Nanobody variants against a bacterial methyltransferase DNA-binding domain

The site on this target places acidic and basic side chains beside exposed nonpolar ones, so a binder must cover a hydrophobic surface while accommodating charges of both signs. The target is a bacterial methylated-DNA-[protein]-cysteine S-methyltransferase DNA binding domain-containing protein, possibly represented here by a single domain, and the binder is a 122-residue nanobody (VHH). All structures and binding outcomes are computed predictions, and none comes from an assay.

Target sequence: MLSFKERVYTIVSSIPRGEILTYKQVARLAGGPRAYRAVGNILHRHTVATLPCHRVIRSDGSIGGYQWGKQKKKRLLLKEGVKV

Starting nanobody: DVQLVESGGGLVQPGGSLRLSCAASGFTSSLEVMGWFRQAPGKEREFIGAISISRGRIFYAVSVKGRFTISRDNSKNTLYLQMNSLRPEDTAVYYCAADTYDPRTGIEEIYWGQGTLVTVSS

Predicted structure:
């Protein structure tokens, strides 16, 4: 049985450069449509993996909480040609 | 009203090819992502790949990259999965999914088709 975390990793690892998904989209595709906060936790703890977690963004105003991390995430996405 | 109808499944020999289709109809919400999943007996549904409708960008799971190709016919609102170099491990029911957004209500929802069976066997 694949865990929810493993399904999230499979989906996120598939996101190509220049494309994005939202945390809610990843949650629905991973089979846990209400578990988007868990997706956020999985990906933010991802500091340990090579997943392209910067390609997953919040659609609902995820501006709070980060100072320098949010700007760096925006710069990475802009470098990949994604408008945020 | 809302329907996703998969077709094109069948029996094929190892090394063969099949093309699956998914016709989407009855949607009043914006289609944001369409994708393919599969489920072998006794296993969890496995993500295969998807297309972002607005950008046309295509995502593939590592397990199928290089063998499967996703494409879309915008004029017919149909998603395709071209499967090449098929293996017995690809035997599964293949499902189409559509992830939607309704800008009027803010509701986001995923819809699933009924599936089409692909059997890869000698």
């Amino acid at each position: 049985m694949l865990s929810f975390k493993e399904r999230v990793y499979t989906i996120v690892s598939s996101i190509p450069r220049g494309e994005i998904l939202t945390y809610k989209q990843v949650a629905r595709l991973a089979g846990g449509p209400r578990a988007y906060r868990a997706v956020g936790n999985i990906l933010h703890r991802h500091t340990v993996a090579t997943l392209p977690c910067h390609r997953v963004i919040r659609s609902d105003g995820s501006i709070g909480g980060y100072q320098w991390g949010k700007q760096k995430k925006k710069r990475l996405l802009l470098k990949e040609g994604v408008k945020v | 009203d809302v329907q996703l109808v998969e077709s094109g499944g069948g029996l094929v020999q190892p090394g063969g090819s099949l093309r699956l289709s998914c016709a989407a109809s009855g949607f009043t919400s914006s289609l944001e992502v369409m994708g393919w999943f599969r489920q072998a007996p006794g296993k969890e549904r496995e993500f295969i790949g998807a297309i972002s409708i607005s950008r046309g960008r295509i995502f593939y799971a590592v397990s199928v990259k290089g063998r499967f190709t996703i494409s879309r016919d915008n004029s017919k609102n149909t998603l395709y999965l071209q499967m090449n170099s098929l293996r017995p491990e690809d035997t599964a029911v293949y499902y189409c999914a559509a992830d939607t957004y309704d800008p009027r209500t803010g509701i986001e929802e995923i819809y699933w088709g009924q599936g089409t069976l692909v059997t890869v066997s000698s």

Numbering is sequential along each chain and follows no antibody scheme. In the starting model, the binder's CDR2 loop surrounds target Glu19 with Ser52, Arg55 and Arg57, and places Phe59 alongside. Asp99, Glu108 and Ile110 of CDR3 meet target Arg28, which lies in a helix. Framework residues Phe37, Glu44 and Phe47 rest on target Leu29, Met1 and Ile11, respectively. Each candidate carries one script-chosen mutation in the nanobody and is compared with the baseline, the best design up to that point.

1. Mutating arginine 55 to lysine in CDR2 gives a candidate that ranks far lower than the baseline. Arg55 lies against target Glu19 and forms a salt bridge with it, whereas the lysine candidate cannot be placed reliably on the target. Both residues are positive, so arginine's longer reach or flat guanidinium group may matter here.

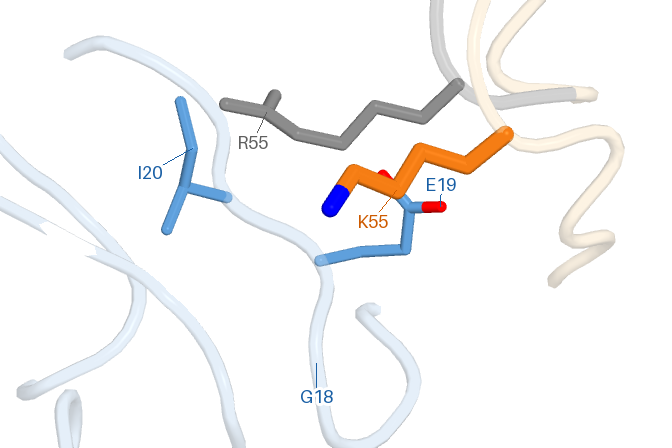
Arginine 55 (gray) to lysine (orange) is shown with target Gly18, Glu19 and Ile20 (blue). Each close-up shows one of several predicted models, with close polar atoms joined by dashes; some don't hold up in repeat predictions, and the text doesn't count them.

2. Aspartate 99 to isoleucine, in CDR3, is predicted to be strongly deleterious. Asp99 sits against target Arg28 and pairs with its positive charge. Isoleucine offers only hydrocarbon, which would deprive the arginine of that partner, and the modelled complex becomes uncertain.

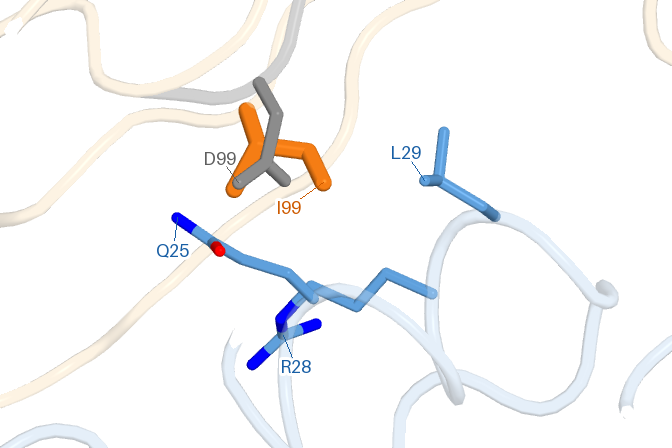
Aspartate 99 to isoleucine is shown with target Gln25, Arg28 and Leu29.

3. With aspartate 99 changed to leucine, the nanobody is predicted to bind worse. Leucine also cannot form the salt bridge to target Arg28, and no dependable binding geometry emerges. The penalty is smaller than with isoleucine, a difference the contacts do not explain.

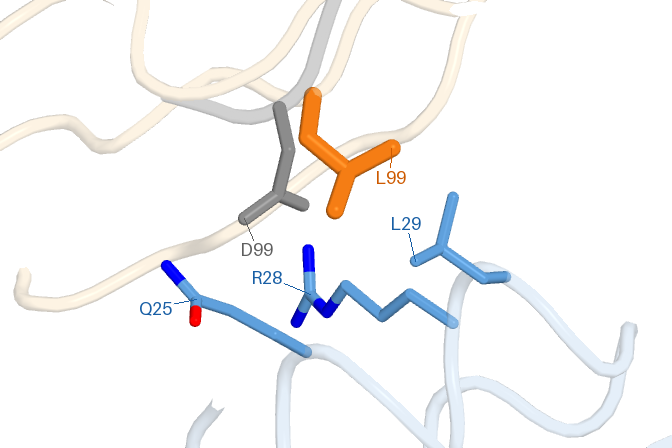
Aspartate 99 to leucine appears beside target Gln25, Arg28 and Leu29.

4. Phenylalanine 59 to leucine, in CDR2, is far inferior by the score. The Phe59 ring covers target Ser14, Ile15, Pro16, Glu19 and Leu21, where a helix gives way to a loop. With leucine the binder's placement is unresolved, suggesting that a smaller hydrophobic group cannot stand in for the broad ring.

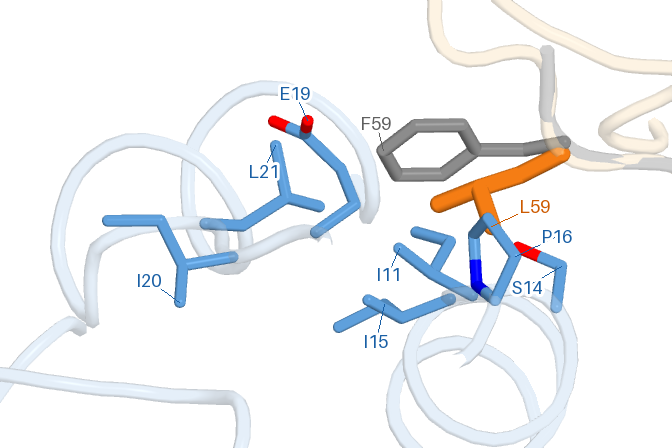
Phenylalanine 59 to leucine is laid onto the baseline pose near target Ser14, Ile15, Pro16, Glu19 and Leu21.

5. Changing phenylalanine 59 to glycine is expected to give a much weaker binder. The whole side chain that covers the surface around target Pro16 is removed, and the model does not settle on a credible complex. Added backbone flexibility may compound the loss of packing.

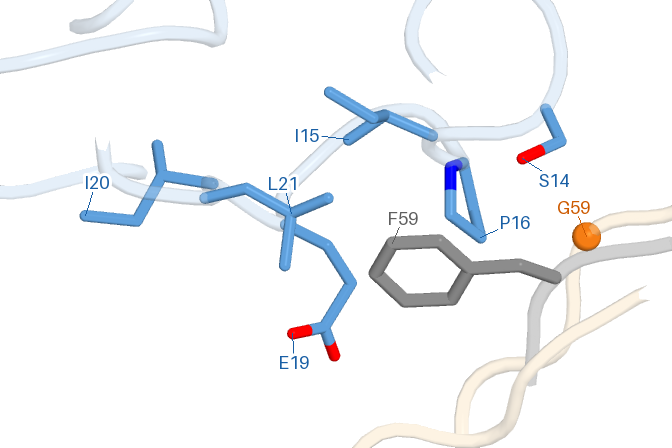
Phenylalanine 59 to glycine is shown with target Ser14 to Pro16 and Glu19 to Leu21.

6. The phenylalanine 59 to aspartate candidate ranks far lower. A short, charged side chain replaces a ring that lies on target Ile15, Pro16 and Leu21. Desolvation of the carboxylate and repulsion from target Glu19 are plausible costs, although the structure is too uncertain to show either.

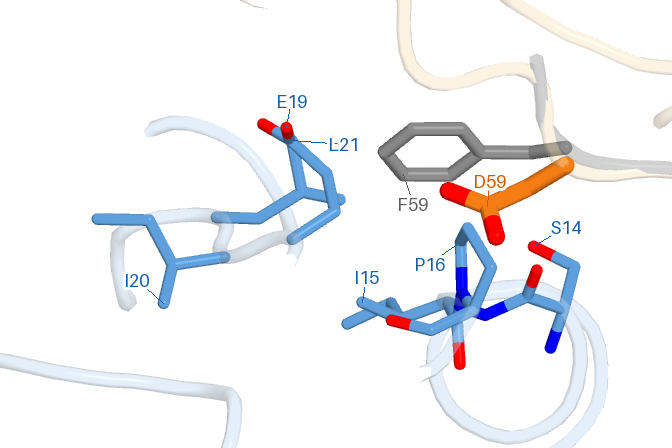
Phenylalanine 59 to aspartate is overlaid on the baseline pose beside target Ile15, Pro16, Glu19 and Leu21.

7. Mutating aspartate 99 to glutamine yields a candidate predicted to bind much worse. Glutamine can form hydrogen bonds but has no charge to pair with target Arg28, and the binder has no well-defined position. Polarity alone appears insufficient at this CDR3 site.

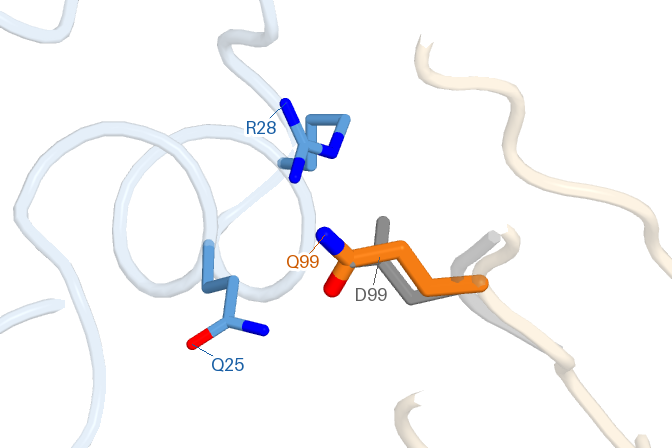
Aspartate 99 to glutamine is laid onto the baseline pose with target Gln25 and Arg28.

8. Phenylalanine 59 to glutamine is predicted to be highly deleterious. No trustworthy arrangement replaces the ring's contacts around target Ile15 and Pro16. A flexible side chain ending in a polar amide is probably a poor match for this largely nonpolar patch, even without a charge.

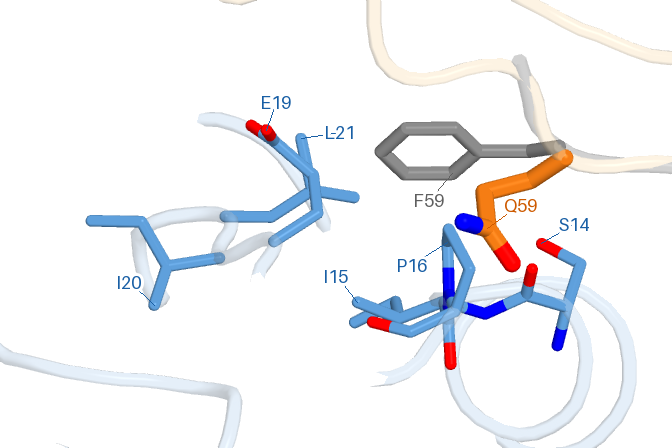
Phenylalanine 59 to glutamine is superimposed on the baseline pose near target Ile15, Pro16, Glu19 and Leu21.

9. Glutamate 109 to glutamine, in CDR3, is predicted to be neutral, and the starting design remains the baseline. Either side chain only grazes target Arg28, so this charge seems to contribute little. The salt bridge from binder Arg55 to target Glu19 also disappears in this model, which cautions against attributing the lysine result at position 55 to that bridge alone.

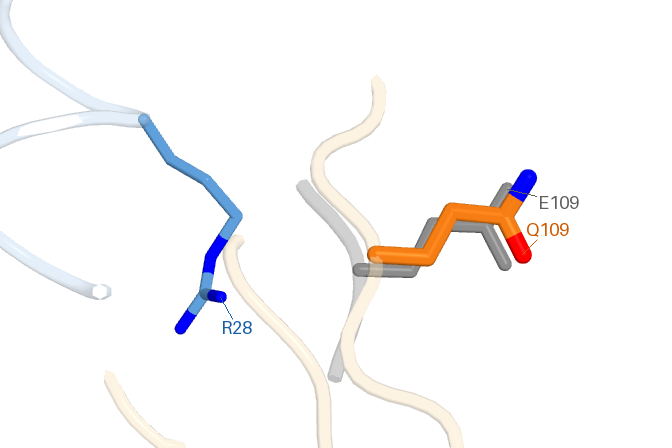
Glutamate 109 to glutamine is shown with target Arg28.

10. Changing arginine 57 to serine in CDR2 produces a candidate that ranks higher and becomes the baseline. Arg57 rests against target Glu19 without forming a salt bridge, while Ser57 keeps the contact and adds a hydrogen bond. A short, well-placed hydroxyl may serve the glutamate better than a long, flexible side chain whose charge is not paired with it.

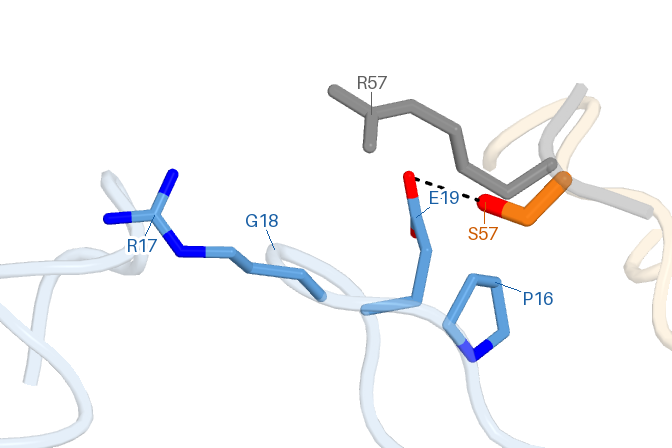
Arginine 57 to serine appears with target Pro16, Arg17, Gly18 and Glu19.

11. Aspartate 99 to threonine is far inferior by the score to the baseline carrying Ser57. Threonine is close to aspartate in size but cannot make the salt bridge to target Arg28, and its complex is poorly determined. Every replacement tried here removes the negative charge, making that the likeliest shared cause.

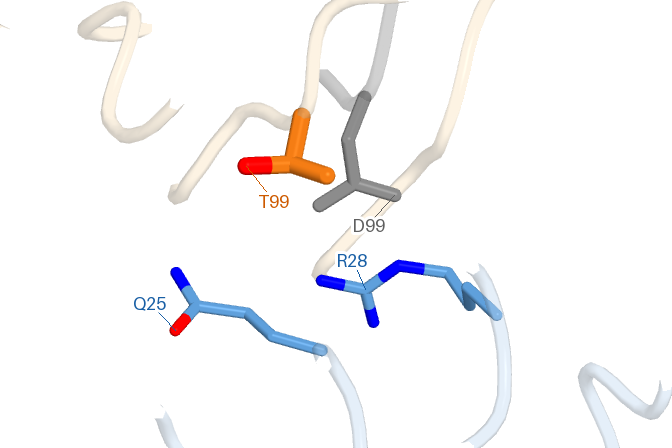
Aspartate 99 to threonine is shown beside target Gln25 and Arg28.

12. Valine 33 to leucine, in CDR1, is predicted to be beneficial and joins Ser57 in the baseline. Val33 makes only marginal contact with target Gln25, whereas the longer leucine reaches target Leu21. This nonpolar contact may account for the gain, which comes even though binder Ile110 loses its contact with target Leu29.

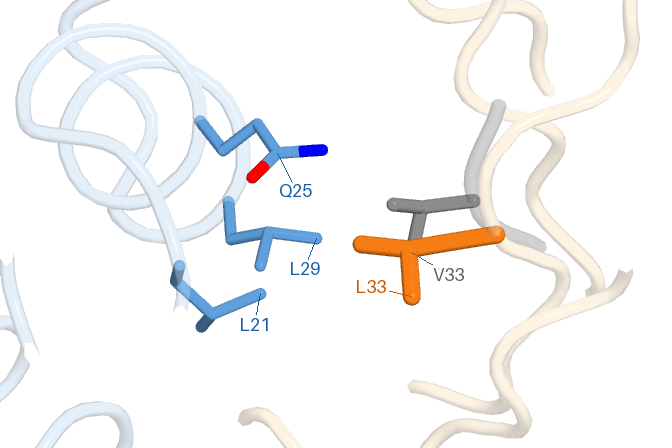
Valine 33 to leucine is shown with target Leu21, Gln25 and Leu29.

13. With serine 52 mutated to arginine in CDR2, the candidate is expected to be a stronger binder and is carried forward. Ser52, although hydrogen-bonded to target Glu19 in the starting model, has no persistent target contact in the baseline. Arg52 lies along Glu19, forms a salt bridge with it and hydrogen-bonds to the backbone of target Ile20. These gains appear to outweigh the packing lost between binder Leu33 and target Leu21, and between binder Arg55 and target Glu19.

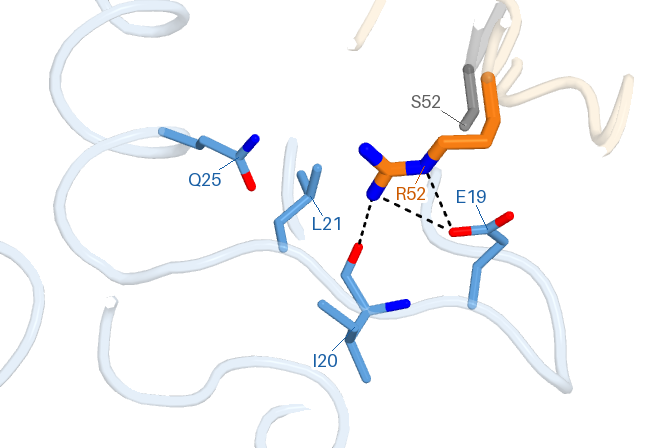
Serine 52 to arginine appears among target Glu19, Ile20, Leu21 and Gln25.

14. Glutamate 109 to tyrosine ranks about level with the baseline, which now carries Leu33, Arg52 and Ser57, and is not retained. Like the glutamate, the tyrosine only brushes target Arg28. Together with the glutamine result, this suggests a peripheral position where size and charge matter little.

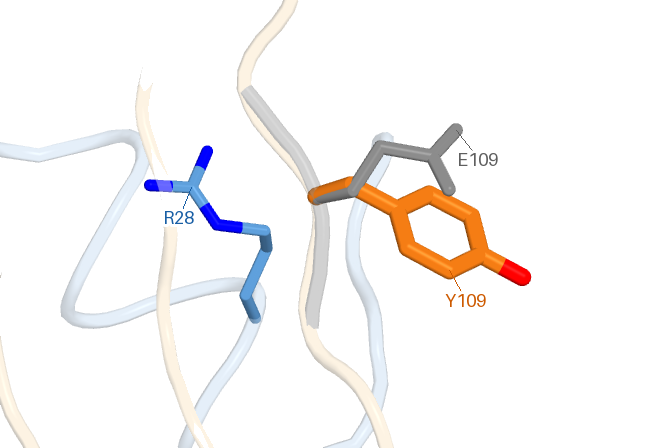
Glutamate 109 to tyrosine is shown beside target Arg28.

15. The isoleucine 110 to glutamine candidate is predicted to bind worse. Both side chains lie against target Arg28 from CDR3, and binder Glu32 even gains a hydrogen bond to target Gln25, so the contacts do not explain the decline. One possibility is that isoleucine better suits the aliphatic stem of the arginine.

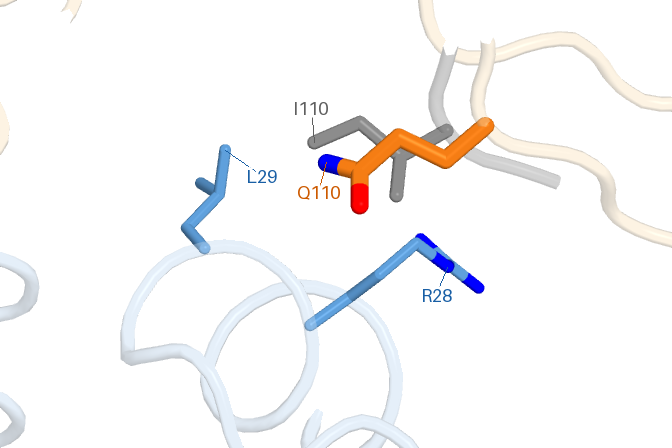
Isoleucine 110 to glutamine is shown with target Arg28 and Leu29.

16. Mutating phenylalanine 59 to glutamate is expected to make a far weaker binder. The ring that spans target Ile15, Pro16 and Leu21 is gone, and the binding mode is left in doubt. Glutamate reaches further than aspartate but would likewise bring negative charge to a nonpolar patch next to target Glu19.

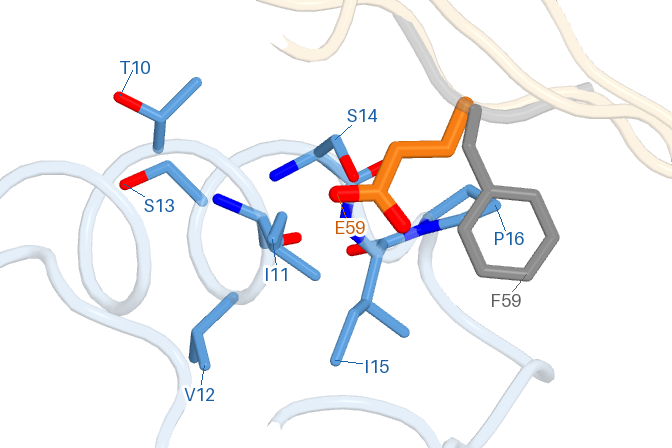
Phenylalanine 59 to glutamate is laid onto the baseline pose with target Thr10 through Pro16.

17. Phenylalanine 59 to histidine ranks far lower than the baseline. Histidine keeps a flat aromatic ring, yet gives no reliable fit on the surface around target Pro16. Its ring is smaller and more polar, so the substitutions at this position together suggest a need for both breadth and hydrophobicity.

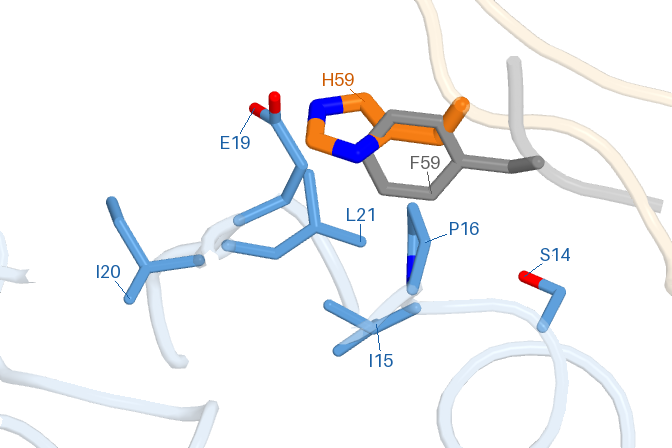
Phenylalanine 59 to histidine appears with target Ser14 to Pro16 and Glu19 to Leu21.

18. Glutamate 108 to tryptophan, in CDR3, is predicted to be neutral and leaves the baseline unchanged. Trp108 still lies against target Arg28 but gives up the salt bridge, while binder Ile110 regains contact with target Leu29. Packing by the large indole and the restored contact may offset the lost charge pair.

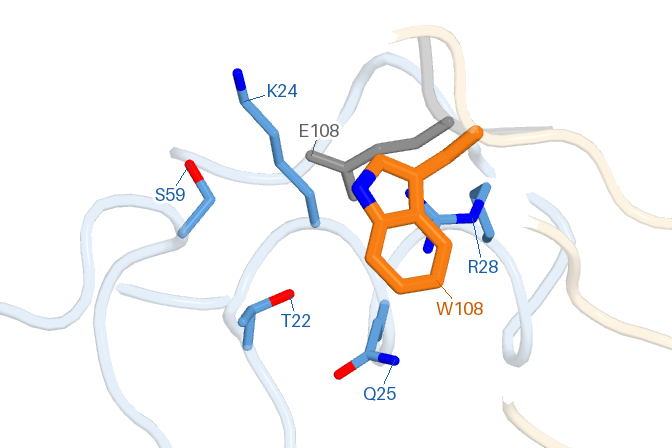
Glutamate 108 to tryptophan is shown with target Thr22, Lys24, Gln25, Arg28 and Ser59.

The best design overall combines valine 33 to leucine, serine 52 to arginine and arginine 57 to serine. It ranks far higher than the starting nanobody, and its interface is modelled with confidence.

Final nanobody: DVQLVESGGGLVQPGGSLRLSCAASGFTSSLELMGWFRQAPGKEREFIGAIRISRGSIFYAVSVKGRFTISRDNSKNTLYLQMNSLRPEDTAVYYCAADTYDPRTGIEEIYWGQGTLVTVSS

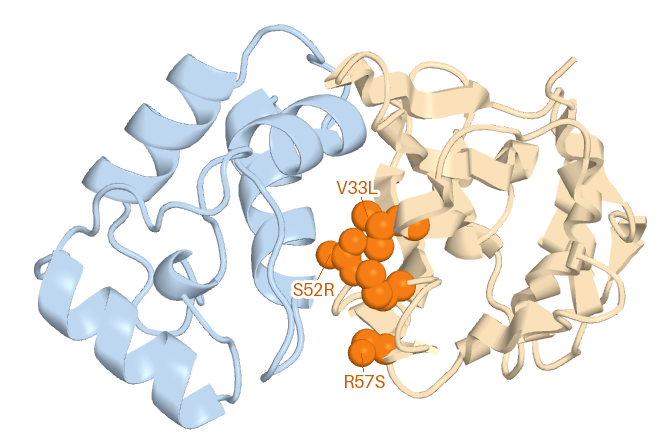
The final complex is shown with the target in pale blue, the binder in pale orange and the side chains that differ from the start as orange spheres.

The predictions favor a binder that engages target Glu19 and Arg28 while covering the nonpolar surface nearby. Around Glu19, they favor arginines at binder positions 52 and 55 for salt bridges, and a small hydrogen-bonding serine at 57. Placement seems to count for more than charge alone, since serine outranks arginine at 57 and lysine falls far short of it at 55. Binder position 59 calls for a broad hydrophobic ring over target Ile15, Pro16 and Leu21, and no tested alternative approaches phenylalanine.

At target Arg28, the predictions favor a negatively charged aspartate at binder position 99 and a nonpolar isoleucine at 110. Binder position 108 accepts glutamate or tryptophan, and 109 tolerates each residue tried. Leucine is preferred to valine at binder position 33, although its contact with target Leu21 does not persist in the final model. Framework Phe37, Glu44 and Phe47 keep their contacts but are untested. The changes to avoid, by these predictions, are a smaller or more polar side chain at binder position 59, an uncharged one at 99, lysine at 55 and glutamine at 110.